Biochemist: The target is nucleoside 2-deoxyribosyltransferase from Bacillota: MKAYIGIKYHHDCRNRVIIEKISSILEGAGYETSCIIRDIEKWGSVTVTPNELMEITFKEIDSSNVVVIDVTEKGVGLGIESGYAYAKGIPVYIIAKKGSEISNTMLGISKKVLIYEQLEDIETMFNG

The starting binder is a 123-residue nanobody: QVQLQESGGGLVQPGGSLRLSCAASGFTIRNYVMNWVRQAPGEGREWVSSIIGSGGNTYYADSVKGRFTIARDNVKNTLYLLMDSLKSDDTAVYYCARANAFEIGNMDYFDSWGQGTQVTVSS

Modelled complex:
């Protein structure tokens, strides 16, 4: 089982700890994880063209059994990734920190939504 | 302490209307998935409706679509179920419930429940 992780990119990688925690939680649930920021951009040490980045992104989503999208911070890329997964019939799971605004369009394409207070709450999406 | 208190149930004739209320305390309903569930005599619990997000994205069981409306007032911290065109099959105890997750029809995420309010639709 493979899970694609979508989350807001920050050029200073200030959310690296969050990405690593989400990855660890999903791996503990039995998923291999894919994250463009971690795996392709290498936390900003590797630059690819926008066209190449999106080609790689879509290939990673195509091979995934689920996409997990953190919408705590909004981003056009998250909408593109989620919409692509939905169109391909790949389940879209939305996670958001408590207090976040979640757009209706993201809710409309989601199969599961979790509002987390602690990242460990995400584990409940994968029980049973 | 998290508390949910339902009210507004009662006896109504077929075709009638009721508004159920669920007053919440100990948490802010805007931050959670809020749900209505019913249990008819001799039956298991049936998911009825859910509302999530600040914009109020709403979901309904097929049995109530077009007749029931879930709503909330974030200022009053109160959840509502507006029930129109009531039928005898709607007779049940109605519960409100809180969750931090949503999957249509899945009640396993519900972590807090109210005491319930009786709705009786007499023919």
């Amino acid at each position: 089982m493979k899970a694609y992780i979508g989350i807001k990119y920050h050029h200073d990688c200030r959310n690296r700890v969050i990405i690593e925690k989400i990855s660890s939680i999903l791996e503990g649930a039995g998923y291999e994880t894919s994250c463009i920021i971690r795996d392709i951009e290498k936390w900003g040490s590797v630059t690819v063209t926008p066209n190449e980045l999106m080609e790689i992104t879509f290939k990673e989503i195509d091979s995934s059994n689920v996409v997990v999208i953190d919408v705590t911070e909004k981003g056009v890329g998250l909408g593109i990734e989620s919409g692509y997964a939905y169109a391909k019939g790949i389940p879209v799971y939305i996670i958001a920190k408590k207090g976040s605004e979640i757009s209706n369009t993201m809710l409309g394409i989601s199969k599961k939504v979790l509002i987390y207070e602690q990242l460990e709450d995400i584990e409940t999406m994968f029980n049973g | 302490q998290v508390q949910l208190q339902e009210s507004g149930g009662g006896l109504v004739q077929p075709g009638g209307s009721l508004r159920l209320s669920c007053a919440a305390s100990g948490f802010t309903i805007r931050n959670y998935v809020m749900n209505w569930v019913r249990q008819a005599p001799g039956e298991g619990r049936e998911w009825v409706s859910s509302i999530i997000g600040s914009g109020g994205n709403t979901y309904y069981a097929d049995s109530v679509k077009g007749r029931f409306t879930i709503a909330r007032d974030n200022v009053k911290n109160t959840l509502y179920l507006l029930m129109d065109s009531l039928k005898s099959d709607d007779t049940a105890v109605y519960y409100c419930a809180r969750a931090n997750a949503f999957e249509i029809g899945n009640m396993d995420y519900f972590d807090s429940w109210g005491q319930g309010t009786q709705v009786t639709v007499s023919s």

How does it sit, numbering each chain sequentially?

Structural biologist: In CDR3, N100 and F102 form backbone-to-backbone hydrogen bonds with target strand residues I115 and V113. Binder A101 rests against target L114, and binder E103 forms a salt bridge with target K112. From CDR1 and CDR2, N31 and Y32 meet target K98, R30 and S54 engage target E101, and I52 and N57 lie against target L107. All the structures and outcomes here are computed, so they are plausible estimates rather than measurements.

Biochemist: Binder S54 hydrogen-bonds to target E101, and binder A101 touches target L114. Is S54->K with A101->W stronger, weaker or unchanged?

Structural biologist: Much weaker, the prediction says, with no reliable placement on the target. Tryptophan may crowd the strand, but either mutation could be responsible.

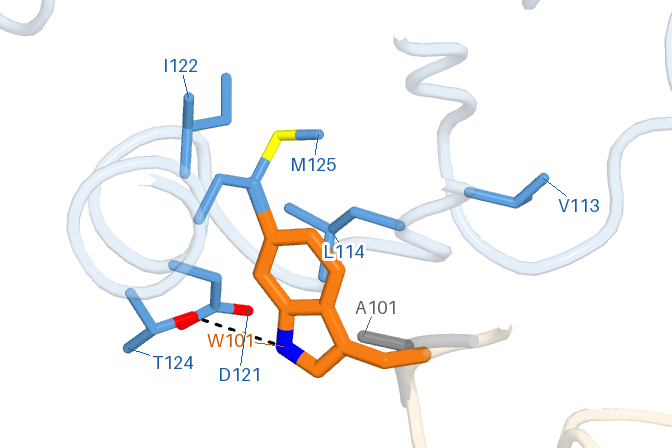
Binder A101->W, with the old side chain gray, the new one orange, and target residues including L114, T124 and M125 blue. These views use one predicted model apiece and draw its polar contacts as dashes; the text counts only contacts that most of the models share.

Biochemist: Binder Y109 grazes target K112, T124 and M125. Quick check on Y109->H: gain, loss or wash?

Structural biologist: A large predicted loss. No convincing complex emerges, and tyrosine's light contacts don't explain why it matters so much.

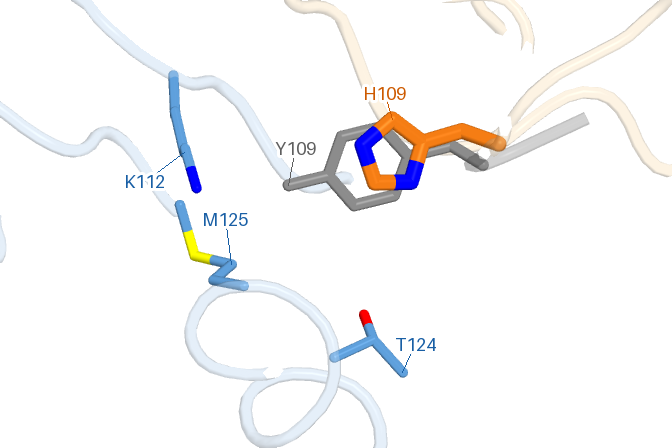
Binder Y109->H beside target K112, T124 and M125.

Biochemist: Binder G55 brushes target N104, while binder D108 has no consistent partner. What do G55->Y and D108->R do to binding?

Structural biologist: Predicted strength increases, making this design the baseline. Y55 hydrogen-bonds to target E101 and lies against S103 and N104. R108 hydrogen-bonds to the target backbone at T124, M125 and N127, despite the positive K112 nearby. Either longer side chain could help by reaching new partners.

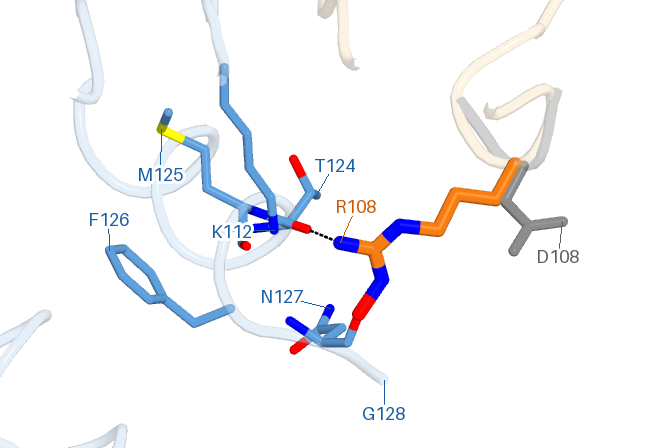
Binder D108->R with target K112 and T124 through G128.

Biochemist: Binder Y32 leans on target K98, and binder A101 on target L114. Is binding lost with Y32->K plus A101->W?

Structural biologist: Yes, predicted binding declines sharply, and the arrangement becomes uncertain. Lysine may repel target K98, and tryptophan is again suspect, though neither is tested alone.

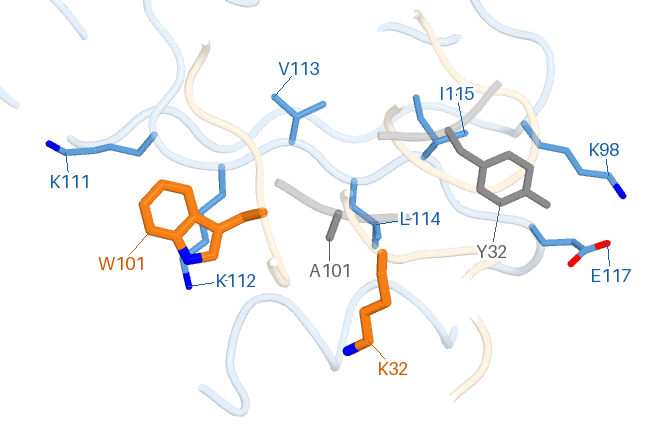
Binder Y32->K and A101->W with target residues including K98, L114 and E117.

Biochemist: Binder Y55 contacts target E101, S103 and N104. Would you keep Y55->R or drop it?

Structural biologist: Keep it as the baseline; modelled binding improves. R55 forms a salt bridge with target E101, suggesting that a complementary charge is worth more here than aromatic packing.

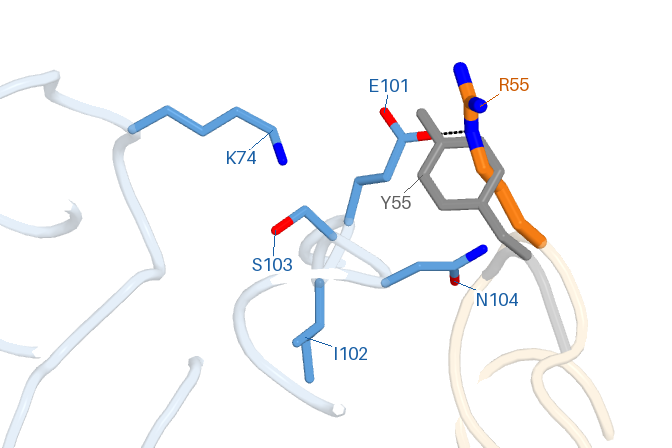
Binder Y55->R with target K74 and E101 through N104.

Biochemist: Binder R55 now has that bridge, and binder V33 just reaches target I115. Where does V33->S with R55->K fall: stronger, weaker or unchanged?

Structural biologist: Far weaker in the prediction, with no dependable structure to inspect. Lysine keeps the charge, so its shorter reach or the loss of hydrophobic valine may be responsible.

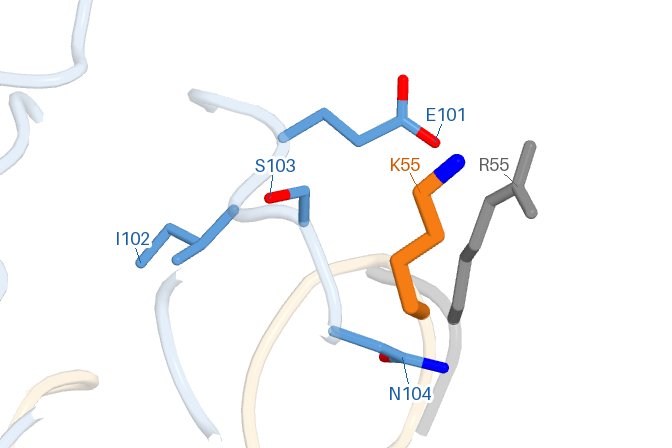
Binder R55->K, overlaid on the earlier design's pose, with target E101 through N104.

Biochemist: Binder N31 sits against target K98, and binder N57 against target L107. Are N31->D and N57->A a gain, a loss or a wash?

Structural biologist: A computed gain, and both join the baseline. D31 stays against target K98, while A57 only skims target N104 and L107. Aspartate plausibly suits the positive lysine, although no salt bridge appears and alanine could also contribute.

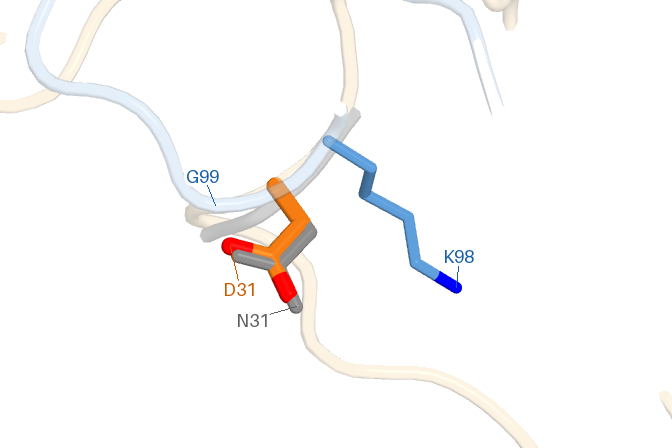
Binder N31->D beside target K98 and G99.

Biochemist: Binder E103 lies along target K112. How does E103->W affect binding strength?

Structural biologist: It is predicted to decrease greatly. W103 touches target K112 and M125, but binder A101 loses its contact with target L114. Removing a negative charge near lysine and disturbing neighboring packing may outweigh the added surface.

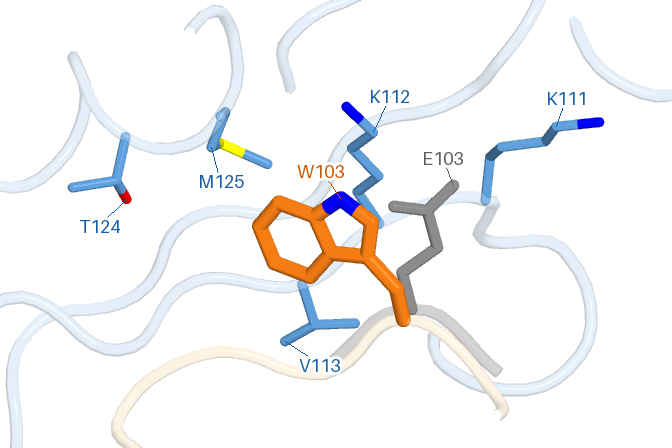
Binder E103->W with target residues including K112, T124 and M125.

Biochemist: Binder D31 meets target K98, and binder Y109 lightly touches target K112, T124 and M125. Do we lose binding with D31->F and Y109->T?

Structural biologist: Yes, a steep decline is expected, and the nanobody has no clear placement. That fits a need for tyrosine at binder position 109, though losing aspartate may also cost something.

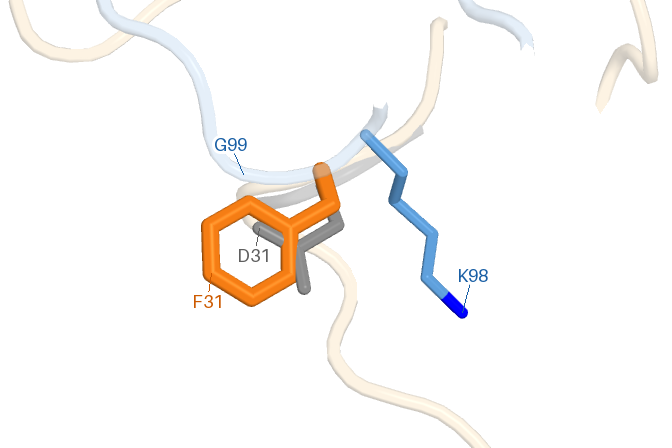
Binder D31->F, superimposed on the earlier design's pose, near target K98 and G99.

Biochemist: Binder R55 pairs with target E101, and binder Y59 brushes target L107 and G108. Keep or drop R55->L with Y59->V?

Structural biologist: Drop it; predicted binding suffers. L55 touches target E101 without pairing with its charge, V59 has no lasting contact, and binder I52 loses target V113. The missing bridge is a likely contributor.

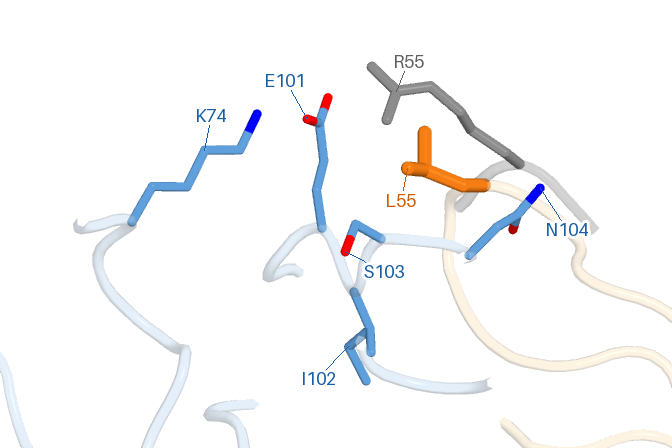
Binder R55->L with target K74 and E101 through N104.

Biochemist: Binder V33 grazes target I115, and binder F102 bonds backbone to backbone with target V113. Do V33->W and F102->R make binding stronger, weaker or no different?

Structural biologist: Much weaker, as modelled, with no trustworthy complex. Arginine could retain a backbone bond, so I suspect the loss of the aromatic ring or crowding by tryptophan.

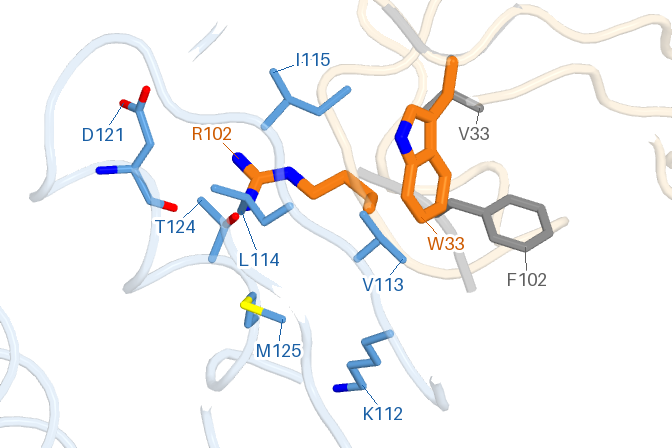
Binder V33->W and F102->R, placed on the earlier design's pose, with target residues including K112 through I115.

Biochemist: Back to binder R55 and its bridge to target E101. Is R55->G alone a gain, loss or wash?

Structural biologist: A predicted loss. Glycine makes no persistent contact, and a new salt bridge between binder E103 and target K112 apparently doesn't compensate. This isolates the value of the arginine side chain.

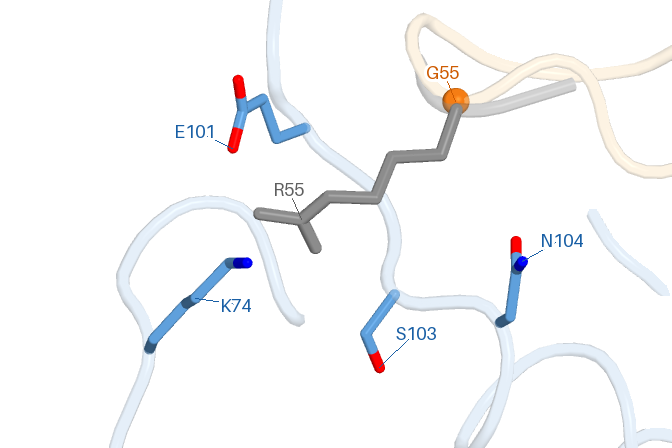
Binder R55->G with target K74, E101, S103 and N104.

Biochemist: Binder Y59 skims target L107 and G108, and binder A101 rests on target L114. What is the impact of Y59->L with A101->P?

Structural biologist: Computed binding strength falls sharply. L59 has no regular partner, while P101 reaches target L114, T124 and M125. However, binder N100 trades its backbone-to-backbone bond with target I115 for another hydrogen bond, and binder Y32 loses its packing against target K98. Proline may distort the strand pairing, though the other mutation could share the blame.

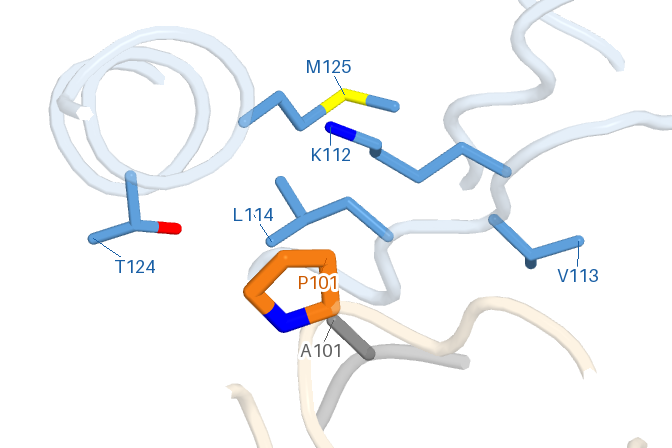
Binder A101->P with target K112 through L114, T124 and M125.

Biochemist: Starting again from binder A101 against target L114, is binding lost with A101->I?

Structural biologist: No, it's predicted to improve, and this becomes the baseline. I101 nestles against target K112, L114, T124 and M125. Binder F102 gains packing against target V113, and binder Y109 a hydrogen bond to target K112. Isoleucine probably fills a largely hydrophobic patch while preserving the backbone pairing.

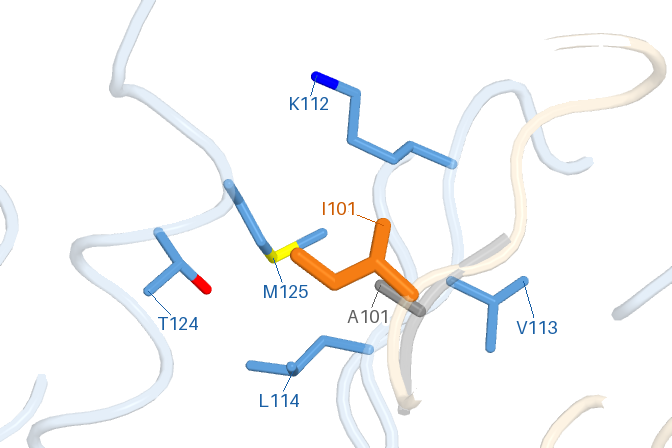
Binder A101->I with target K112 through L114, T124 and M125.

Biochemist: Binder I52 contacts target L107, V113 and I115, while binder R55 bridges to target E101. Would you keep I52->Y with R55->Y?

Structural biologist: Drop it; expected binding suffers badly. Y52 retains those partners and adds target I102, but Y55 only brushes target N104, and binder F102 loses its packing against target V113. The lost bridge probably hurts, and the larger Y52 may displace its neighbors.

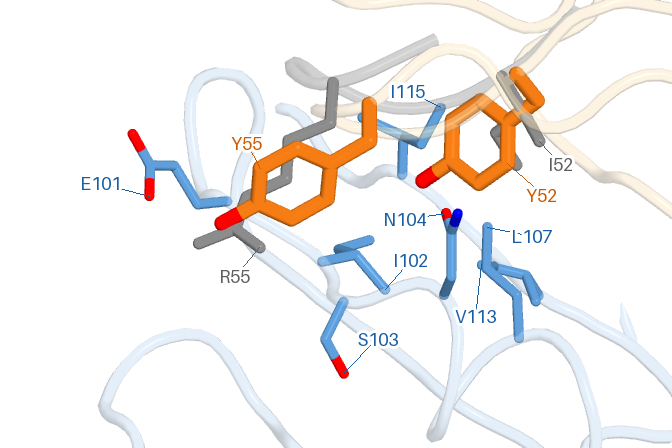
Binder I52->Y and R55->Y with target residues including E101, N104, L107 and V113.

Biochemist: Which design is best overall?

Structural biologist: The one carrying N31->D, G55->R, N57->A, A101->I and D108->R. Its interface is confidently modelled, and it is predicted to bind far better than the start: QVQLQESGGGLVQPGGSLRLSCAASGFTIRDYVMNWVRQAPGEGREWVSSIIGSRGATYYADSVKGRFTIARDNVKNTLYLLMDSLKSDDTAVYYCARANIFEIGNMRYFDSWGQGTQVTVSS

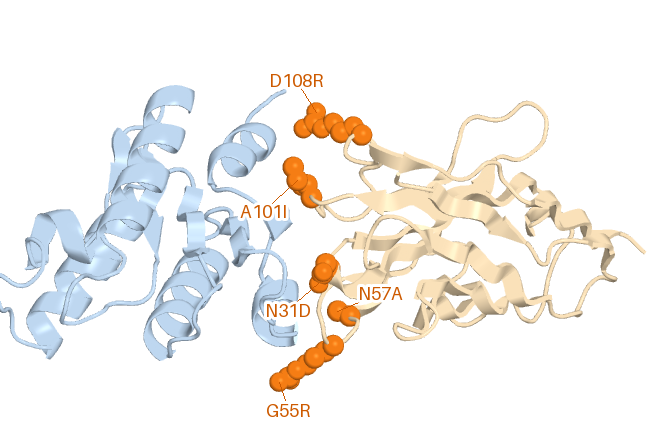
The whole final complex, with the target pale blue, the binder pale orange, and side chains that differ from the start as orange spheres.

Biochemist: So what does this target want from a binder?

Structural biologist: The predictions favor backbone pairing from binder N100 and F102 to target I115 and V113, supported by medium-sized hydrophobic side chains. Binder I101 covers the target patch around L114 and M125, and binder I52 covers target L107, V113 and I115.

Around that core, they favor arginine at binder position 55 for target E101, and binder E103 and Y109 beside target K112. Binder D31 and Y32 sit against target K98, and binder R108 reaches the backbone of target G128, although their separate contributions remain unresolved, as does that of binder A57.

They argue against replacing binder R55 or Y109, or putting tryptophan at position 103. Tryptophan or proline at binder position 101 also looks risky, on evidence from paired mutations only. Extra contact seems to help when it leaves the strand pairing and complementary charges intact.